Side-chain swaps in an antibody Fv modelled against a DUF302 protein

The target was a DUF302 domain-containing protein from Bacteroidota, or one domain of it: MENDFLLPVTFQGKEREFPVRFLNYGYSSKLEVEIDGTKILFEPDEERNWRALISYEDLVANKNISRELLEAVAGVIEEITK

The starting Fv, with heavy (HC) and light (LC) chains each numbered sequentially, was: VH: QVQLQESGPGLVAPSQSLSITCTVSGFLLKLAQINWVRQPPGKGLEWLGMIQVLGRTGYNSALKSRLSISKDNSKSQVFLKMNSLHTDDTARYYCARAFSLTKLYWGQGTTLTVSS VL: DIVLTQSPASLSASVGETVTITCRASGNANNVLAWYQQKQGKSPQLLVYYASNLADGVPSRFSGSGSGTQYSLKINSLQPEDFGSYYCQHYDIYSLTFGGGTKLEIK

Modelled complex:
């Protein structure tokens, strides 16, 4: 809770805010982002580039969540974590 | 222990400017959205504006021309400035942190009186 | 912006009664609605978030309900410590909106 926040993301000319939770305090850098009720995990690689942890099947099942939106979310996460 | 503490001048003359500081602790300001809300004596709550994680601001449209919100993440401080004060601006001023779309945690507030 | 119309503006009730306060939104608030209690001289305290979830430490005699444009806060078995003012609140990315408030006085 202490590190939970609202992540502002501009996508297709519109700004939205997504609730974010940190997972695994200390070393862990995984973030859980809630998009329209769906919780999506994000993790960094060794270069601190962030990506969503979502399967192709789950992406298809969640038509309100596009790959482009997830890339925009990851971009803002990269901006606030570098 | 999330804490927000407002501090301001207490008494200001009409036509002058207000500056109130919200000092926060128990969380990183750079990861927080902070809202400003005021309450005139005996009246309801009125939202003034907010500053988002990346520094973008939003304001109550009726007051936008007179308001400015800024922050200094390194000092854990958020600043509210309001110009061209008049007696209707007499109120208790609060800062509040948003944890989610509906969860606000409030400071104790500071009273401003605008009087000659 | 969504406007919240809260009713009644004031209410008197006896200890042990059940009271309901309503909040009508000018458009679909999509359950992004909170209820706050404010005792005289104190800052507002969160009671209910996302329309129906009780905040930590809030007694179970409080409950929130509603969806769309119609929301309610219910207080069962009113206690002396429940007097004060109650506000509904809606959040959008660029603004917060508060209802006009309900002053609850205990007889």
């Amino acid at each position: 809770m202490e590190n939970d926040f609202l992540l502002p993301v501009t996508f297709q000319g519109k700004e939205r805010e997504f609730p974010v939770r940190f997972l695994n305090y200390g070393y862990s850098s995984k973030l859980e982002v809630e998009i329209d009720g769906t919780k999506i995990l994000f993790e960094p690689d060794e270069e601190r580039n962030w990506r969503a942890l979502i399967s192709y099947e789950d992406l298809v099942a969640n038509k309100n969540i596009s790959r482009e939106l997830l890339e925009a979310v990851a971009g803002v996460i990269e901006e606030i974590t570098k | 222990q999330v804490q927000l503490q407002e501090s301001g001048p207490g008494l200001v003359a009409p036509s002058q400017s207000l500056s109130i500081t919200c000092t926060v602790s128990g969380f990183l300001l750079k990861l927080a959205q902070i809202n400003w809300v005021r309450q005139p004596p005996g009246k309801g709550l009125e939202w003034l504006g907010m500053i988002q994680v990346l520094g973008r601001t939003g304001y109550n449209s009726a007051l936008k021309s007179r308001l400015s919100i800024s922050k200094d993440n390194s000092k854990s401080q958020v600043f509210l400035k309001m110009n061209s004060l008049h007696t209707d601006d007499t109120a208790r001023y609060y800062c509040a942190r948003a944890f989610s779309l509906t969860k606000l945690y409030w400071g104790q507030g500071t009273t401003l009186t605008v009087s000659s | 912006d969504i406007v919240l119309t809260q009713s009644p503006a004031s209410l008197s009730a006896s200890v042990g009664e059940t009271v309901t306060i309503t909040c009508r939104a000018s458009g679909n608030a999509n359950n992004v609605l909170a209820w706050y209690q404010q005792k005289q001289g104190k800052s507002p305290q969160l009671l209910v978030y996302y329309a129906s979830n009780l905040a930590d430490g809030v007694p179970s005699r409080f409950s929130g309900s509603g969806s769309g444009t119609q929301y309610s806060l219910k207080i069962n078995s009113l206690q002396p410590e429940d007097f004060g003012s109650y506000y509904c609140q809606h959040y959008d990315i660029y603004s917060l909106t508060f209802g006009g408030g309900t002053k609850l006085e205990i007889k």

Nothing was tested at the bench, and all structures and changes in binding are computed predictions.

1. Swapping Y to N at LC position 91, in CDR-L3, lowered predicted affinity, and the starting design remained the reference. The tyrosine had packed against target L6 and E17 and hydrogen-bonded to E17. No reliable complex emerged with asparagine, which was perhaps too short to do the same.

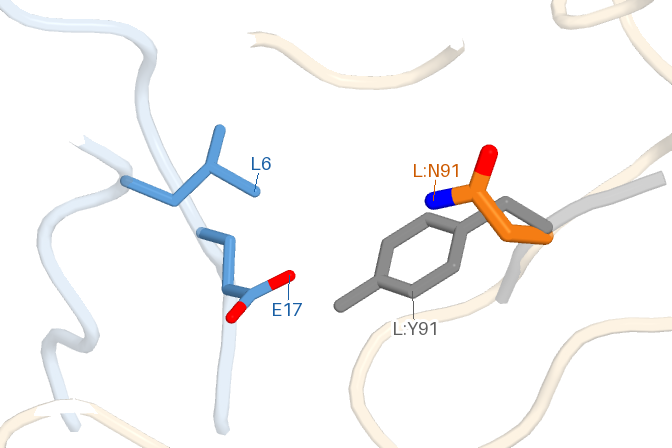
The LC Y91N swap beside target L6 and E17, with the old side chain gray, the new one orange and target residues blue. The close-ups each come from a single predicted structure, whose polar contacts are dashed; only those that persist from model to model count as bonds in the text.

2. With Y to F at LC position 91, predicted binding was weaker, and the swap was dropped. The pose was again uncertain. Phenylalanine keeps the ring but lacks the hydroxyl, suggesting that a polar contact with target E17 mattered in this background.

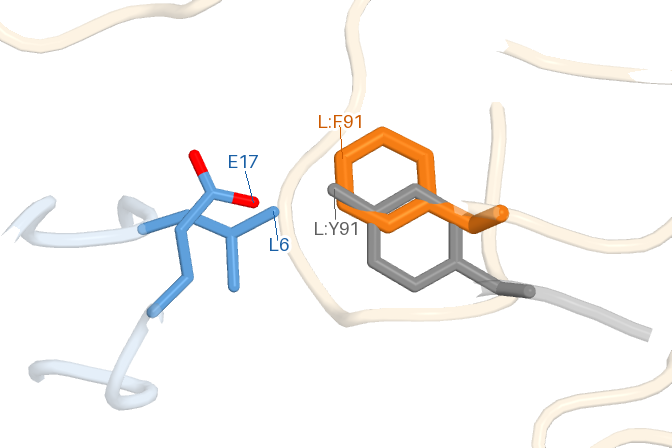
The LC Y91F swap with target L6 and E17.

3. Predicted affinity decreased with R to V at HC position 97, in CDR-H3, so the arginine stayed. It had hydrogen-bonded to the backbone of target E2 and D4. Valine has no side-chain donor for that acidic N-terminal stretch, a plausible reason why the complex could not be modelled with confidence.

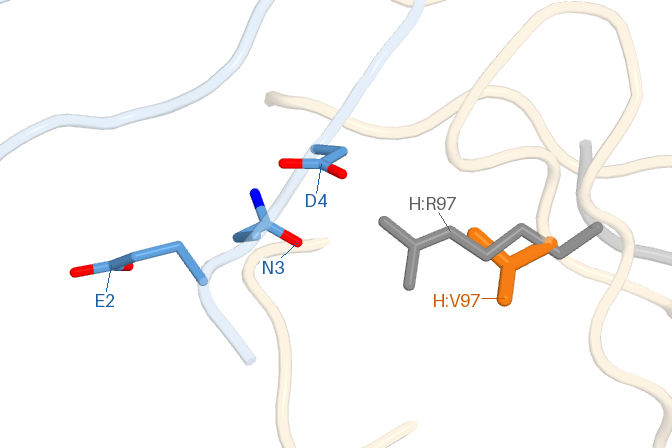
The HC R97V swap near target E2, N3 and D4.

4. This design combined Q to R at HC position 52, S to H at HC 100, L to E at HC 101 and I to T at LC 93. Its predicted affinity was lower, and it was discarded. In the reference, HC Q52 hydrogen-bonded to target E17, HC L101 packed on target L6, HC S100 grazed L6, and LC I93 lay along target E15, R16 and E17. Without a dependable new pose, the cause remained unclear.

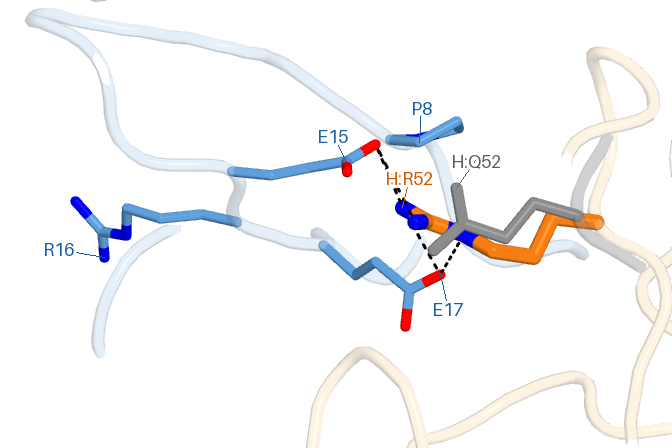
The HC Q52R swap with target P8, E15, R16 and E17.

5. Predicted binding was stronger with L to H at HC position 101, and this design became the reference. The CDR-H3 histidine packed against target L6 just as the leucine had, so the contacts did not explain the gain.

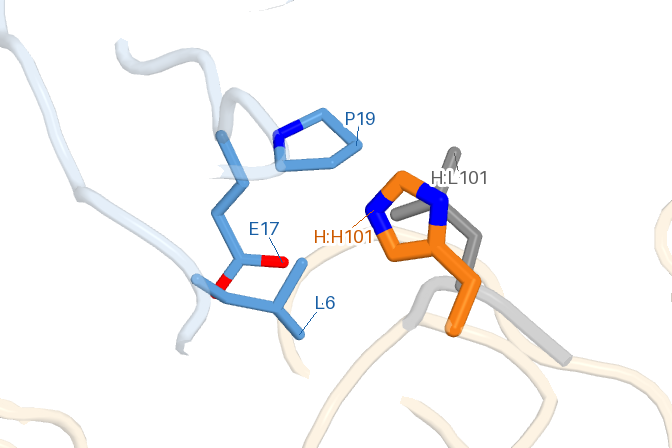
The HC L101H swap beside target L6, E17 and P19.

6. Together, F to V at HC position 27, S to G at HC 100 and Y to H at LC 50 decreased predicted affinity and were not kept. HC 27 lost a marginal contact with target M1, HC 100 still only brushed target L6, and LC 50 made no lasting contact in either form. Elsewhere, HC Q33 lost its hydrogen bond to target E17 and HC F99 its packing on target E2, so the cost may have been indirect.

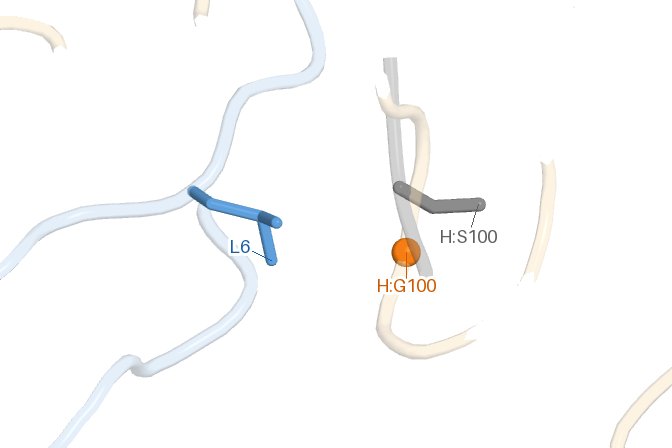
The HC S100G swap next to target L6.

7. Swapping A to G at HC position 98 gave weaker predicted binding, leaving design 5 as the reference. The alanine's faint contacts with target D4, F5 and L6 disappeared. So did the HC Q33 hydrogen bond to target E17 and the packing of HC L54 and H101 on target P8 and L6, respectively. Glycine may have loosened CDR-H3 and unsettled its neighbours.

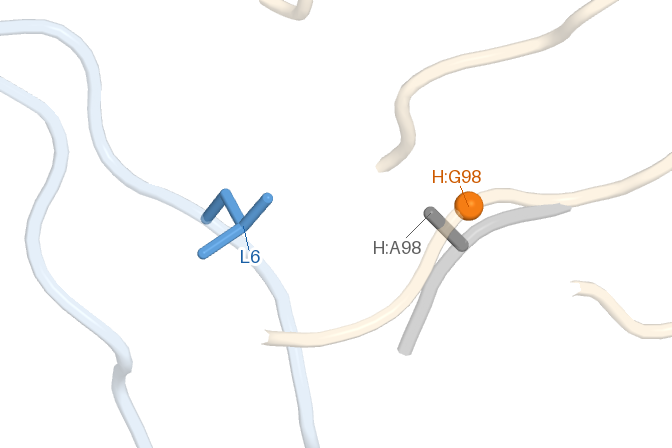
The HC A98G swap next to target L6.

8. The next design carried L to T at HC position 31, R to Y at HC 56, F to K at HC 99 and Y to S at LC 91. Predicted affinity was much lower, and it was set aside. The original residues had supplied, respectively, packing on target I80, a salt bridge to E15, packing on E2 and a hydrogen bond to E17. The variant had no trustworthy pose, and no single swap could be blamed.

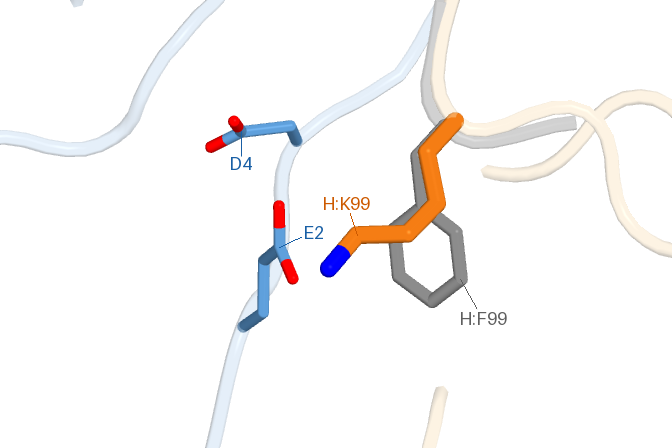
The HC F99K swap, laid onto the earlier design's pose, with target E2 and D4.

9. With F to N at HC position 99, predicted affinity increased greatly, giving a new reference. Phenylalanine had packed on target E2, whereas asparagine lay against D4. HC R97 now formed salt bridges with both residues, and the HC S100 backbone hydrogen-bonded to D4. The smaller, polar side chain probably let CDR-H3 settle against this acidic stretch. That evidently outweighed lost contacts between HC Q33 and target E17, HC H101 and target L6, and LC I93 and target R16.

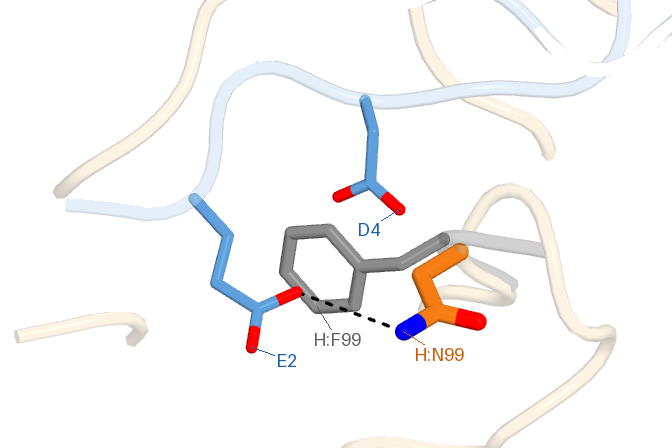
The HC F99N swap with target E2 and D4.

10. Combining R to E at HC position 97, S to L at HC 100 and Y to H at LC 94 made predicted binding much weaker, and the reference stood. Glutamate lost the salt bridges to target E2 and D4, whose charge would be expected to repel it. Leucine packed more widely, reaching target V20 and R21, but gave up serine's hydrogen bonds to D4. Histidine kept the hydrogen bond to target E15. New CDR-H1 hydrogen bonds to target N3 and I80 did not compensate.

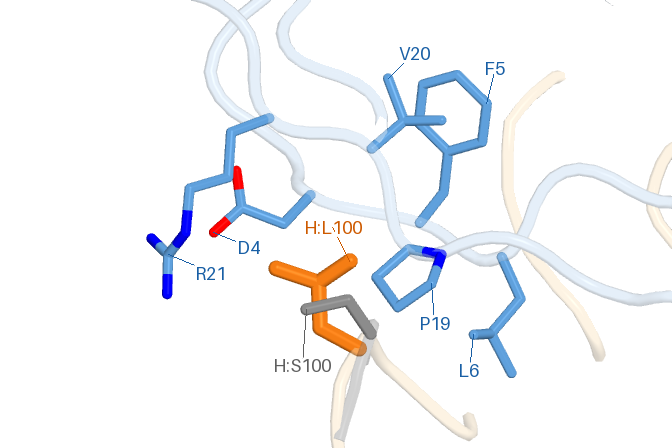
The HC S100L swap with target D4, F5, L6, P19, V20 and R21.

11. In the HC, L to P at position 31, Q to G at 52 and T to R at 102 together raised predicted affinity and became part of the reference. Proline kept contact with target F5 but not F22 or I80, and glycine gave up a hydrogen bond to target E17. Arginine, replacing a threonine that scarcely reached target L6, packed on L6 and formed a salt bridge with E17. HC G26 and F27 also engaged target E2, while HC R56 lost its bridge to target E15. The new charge pair may have helped, but it was not tested alone.

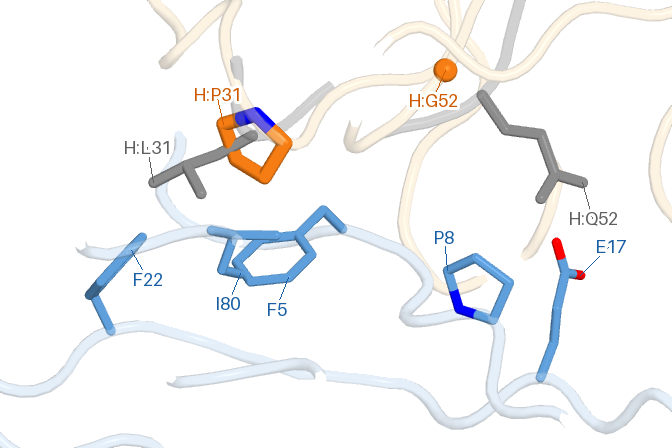
The HC L31P and Q52G swaps with target F5, P8, E17, F22 and I80.

12. HC swaps of L to R at position 28, K to Q at 30, P to I at 31 and R to N at 97 sharply decreased predicted affinity, and none was retained. HC 28 lost target M1 and HC 30 its hydrogen bond to the backbone of target K82, although HC 31 gained F22. HC N97 made no stable contact, and HC V2, G26 and F27 all released target E2. In line with designs 3 and 10, removing the arginine was a likely contributor.

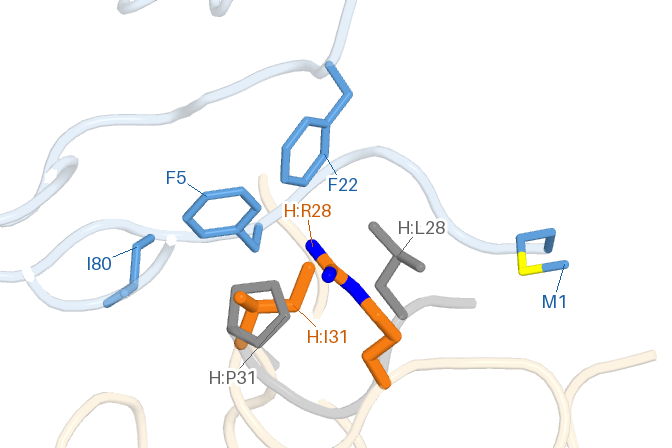
The HC P31I and L28R swaps with target M1, F5, F22 and I80.

13. Predicted affinity was higher with Q to K at HC position 33, Y to K at HC 105, A to I at LC 29 and Y to S at LC 91, and this design became the reference. In CDR-H1, HC K33 formed a salt bridge with target E17, which glutamine had by then hardly touched. The other new residues made no persistent contact, and HC R56 regained its bridge to target E15. LC Y91 was thus dispensable here, perhaps because HC K33 and R102 now satisfied E17.

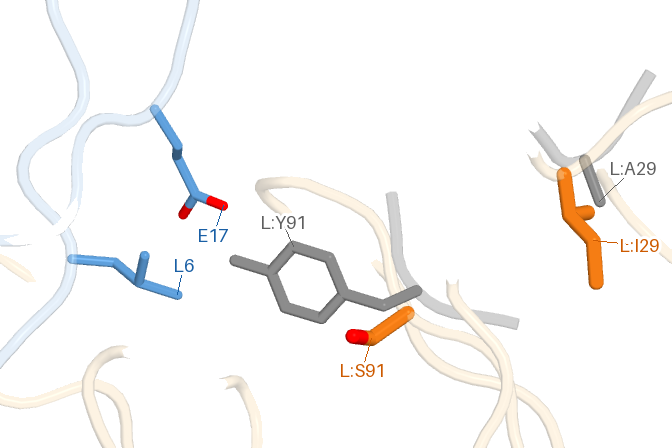
The LC Y91S and A29I swaps with target L6 and E17.

14. Changing the HC by L to G at position 28, L to I at 54, N to G at 99 and R to L at 102 gave far lower predicted affinity, so design 13 was kept. HC 28 lost target M1, HC 54 held target E79 but lost I80, and HC 99 remained marginal. HC L102 could not pair with target E17 and only skimmed L6, while HC R97 lost its bridge to target E2. Both lost packing and lost charge pairs probably contributed.

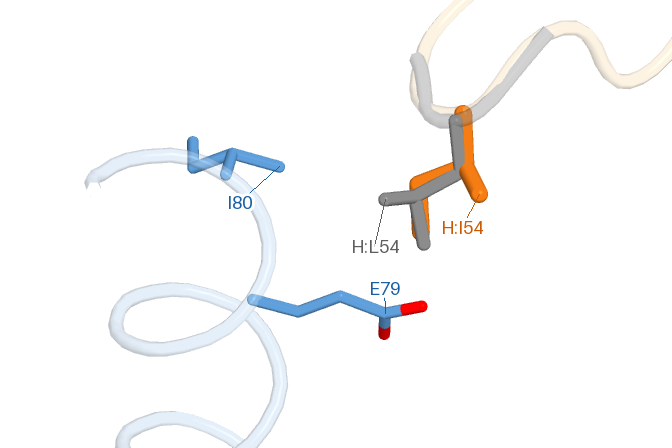
The HC L54I swap with target E79 and I80.

15. Predicted binding was far weaker with N to L at HC position 99, S to L at HC 100 and I to V at LC 93, and the reference was unchanged. Valine preserved the packing along target E15 to E17, and HC L99 only grazed target L6. HC L100 added packing on L6 but, as in design 10, lost the hydrogen bonds to target D4. Hydrophobic bulk seemed poorly suited to this acidic site.

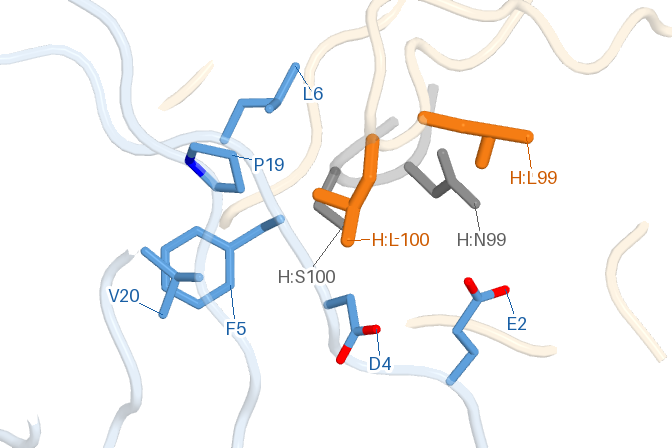
The HC S100L and N99L swaps with target E2, D4, F5, L6, P19 and V20.

16. Swapping K to H at HC position 33 decreased predicted affinity, and the lysine was retained. Histidine hydrogen-bonded to the backbone of target L6 instead of forming a salt bridge with E17. Since this was the only swap, it suggested that a long, positively charged side chain suited the position better than a shorter, mostly neutral one.

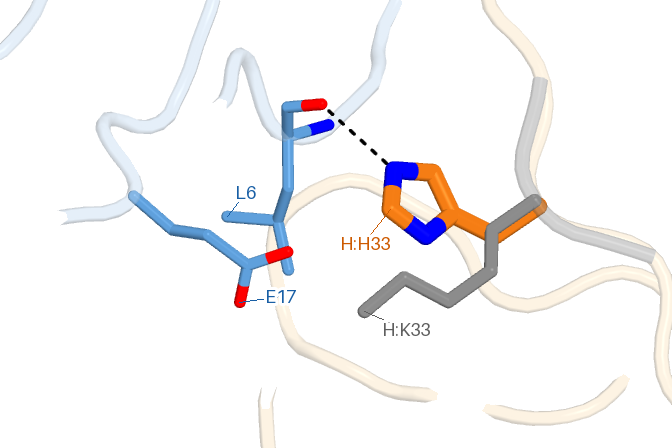
The HC K33H swap with target L6 and E17.

Design 13 was the best overall, with a confidently modelled interface and far stronger predicted binding than the starting Fv. Its sequence was: VH: QVQLQESGPGLVAPSQSLSITCTVSGFLLKPAKINWVRQPPGKGLEWLGMIGVLGRTGYNSALKSRLSISKDNSKSQVFLKMNSLHTDDTARYYCARANSHRKLKWGQGTTLTVSS VL: DIVLTQSPASLSASVGETVTITCRASGNINNVLAWYQQKQGKSPQLLVYYASNLADGVPSRFSGSGSGTQYSLKINSLQPEDFGSYYCQHSDIYSLTFGGGTKLEIK

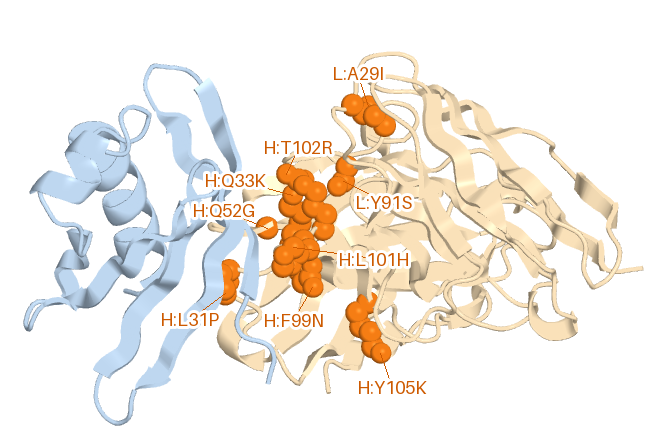
The final complex, with the target pale blue, the binder pale orange and side chains that differ from the start as orange spheres.

The predictions favored positive charges facing the target's acidic residues: arginine at HC 97 for target E2 and D4, lysine at HC 33 and arginine at HC 102 for E17, and arginine at HC 56 for E15. Beside target D4 they favored small polar residues, with asparagine at HC 99 and a hydrogen-bonding serine at HC 100, and they preferred alanine to glycine at HC 98.

Other modelled contacts completed the interface, though their individual worth was not isolated. Nonpolar HC L28, P31, V53 and L54 covered target M1, F5, P8 and I80, and HC K30 hydrogen-bonded to the target's C-terminal backbone. LC I93 packed along the strand from target E15 to E17, where LC Y94 hydrogen-bonded to E15. The changes to avoid, on these predictions, were removing the charge at HC 97 or HC 33, placing bulky hydrophobic residues at HC 99 or HC 100, and replacing LC Y91 before target E17 had positively charged partners.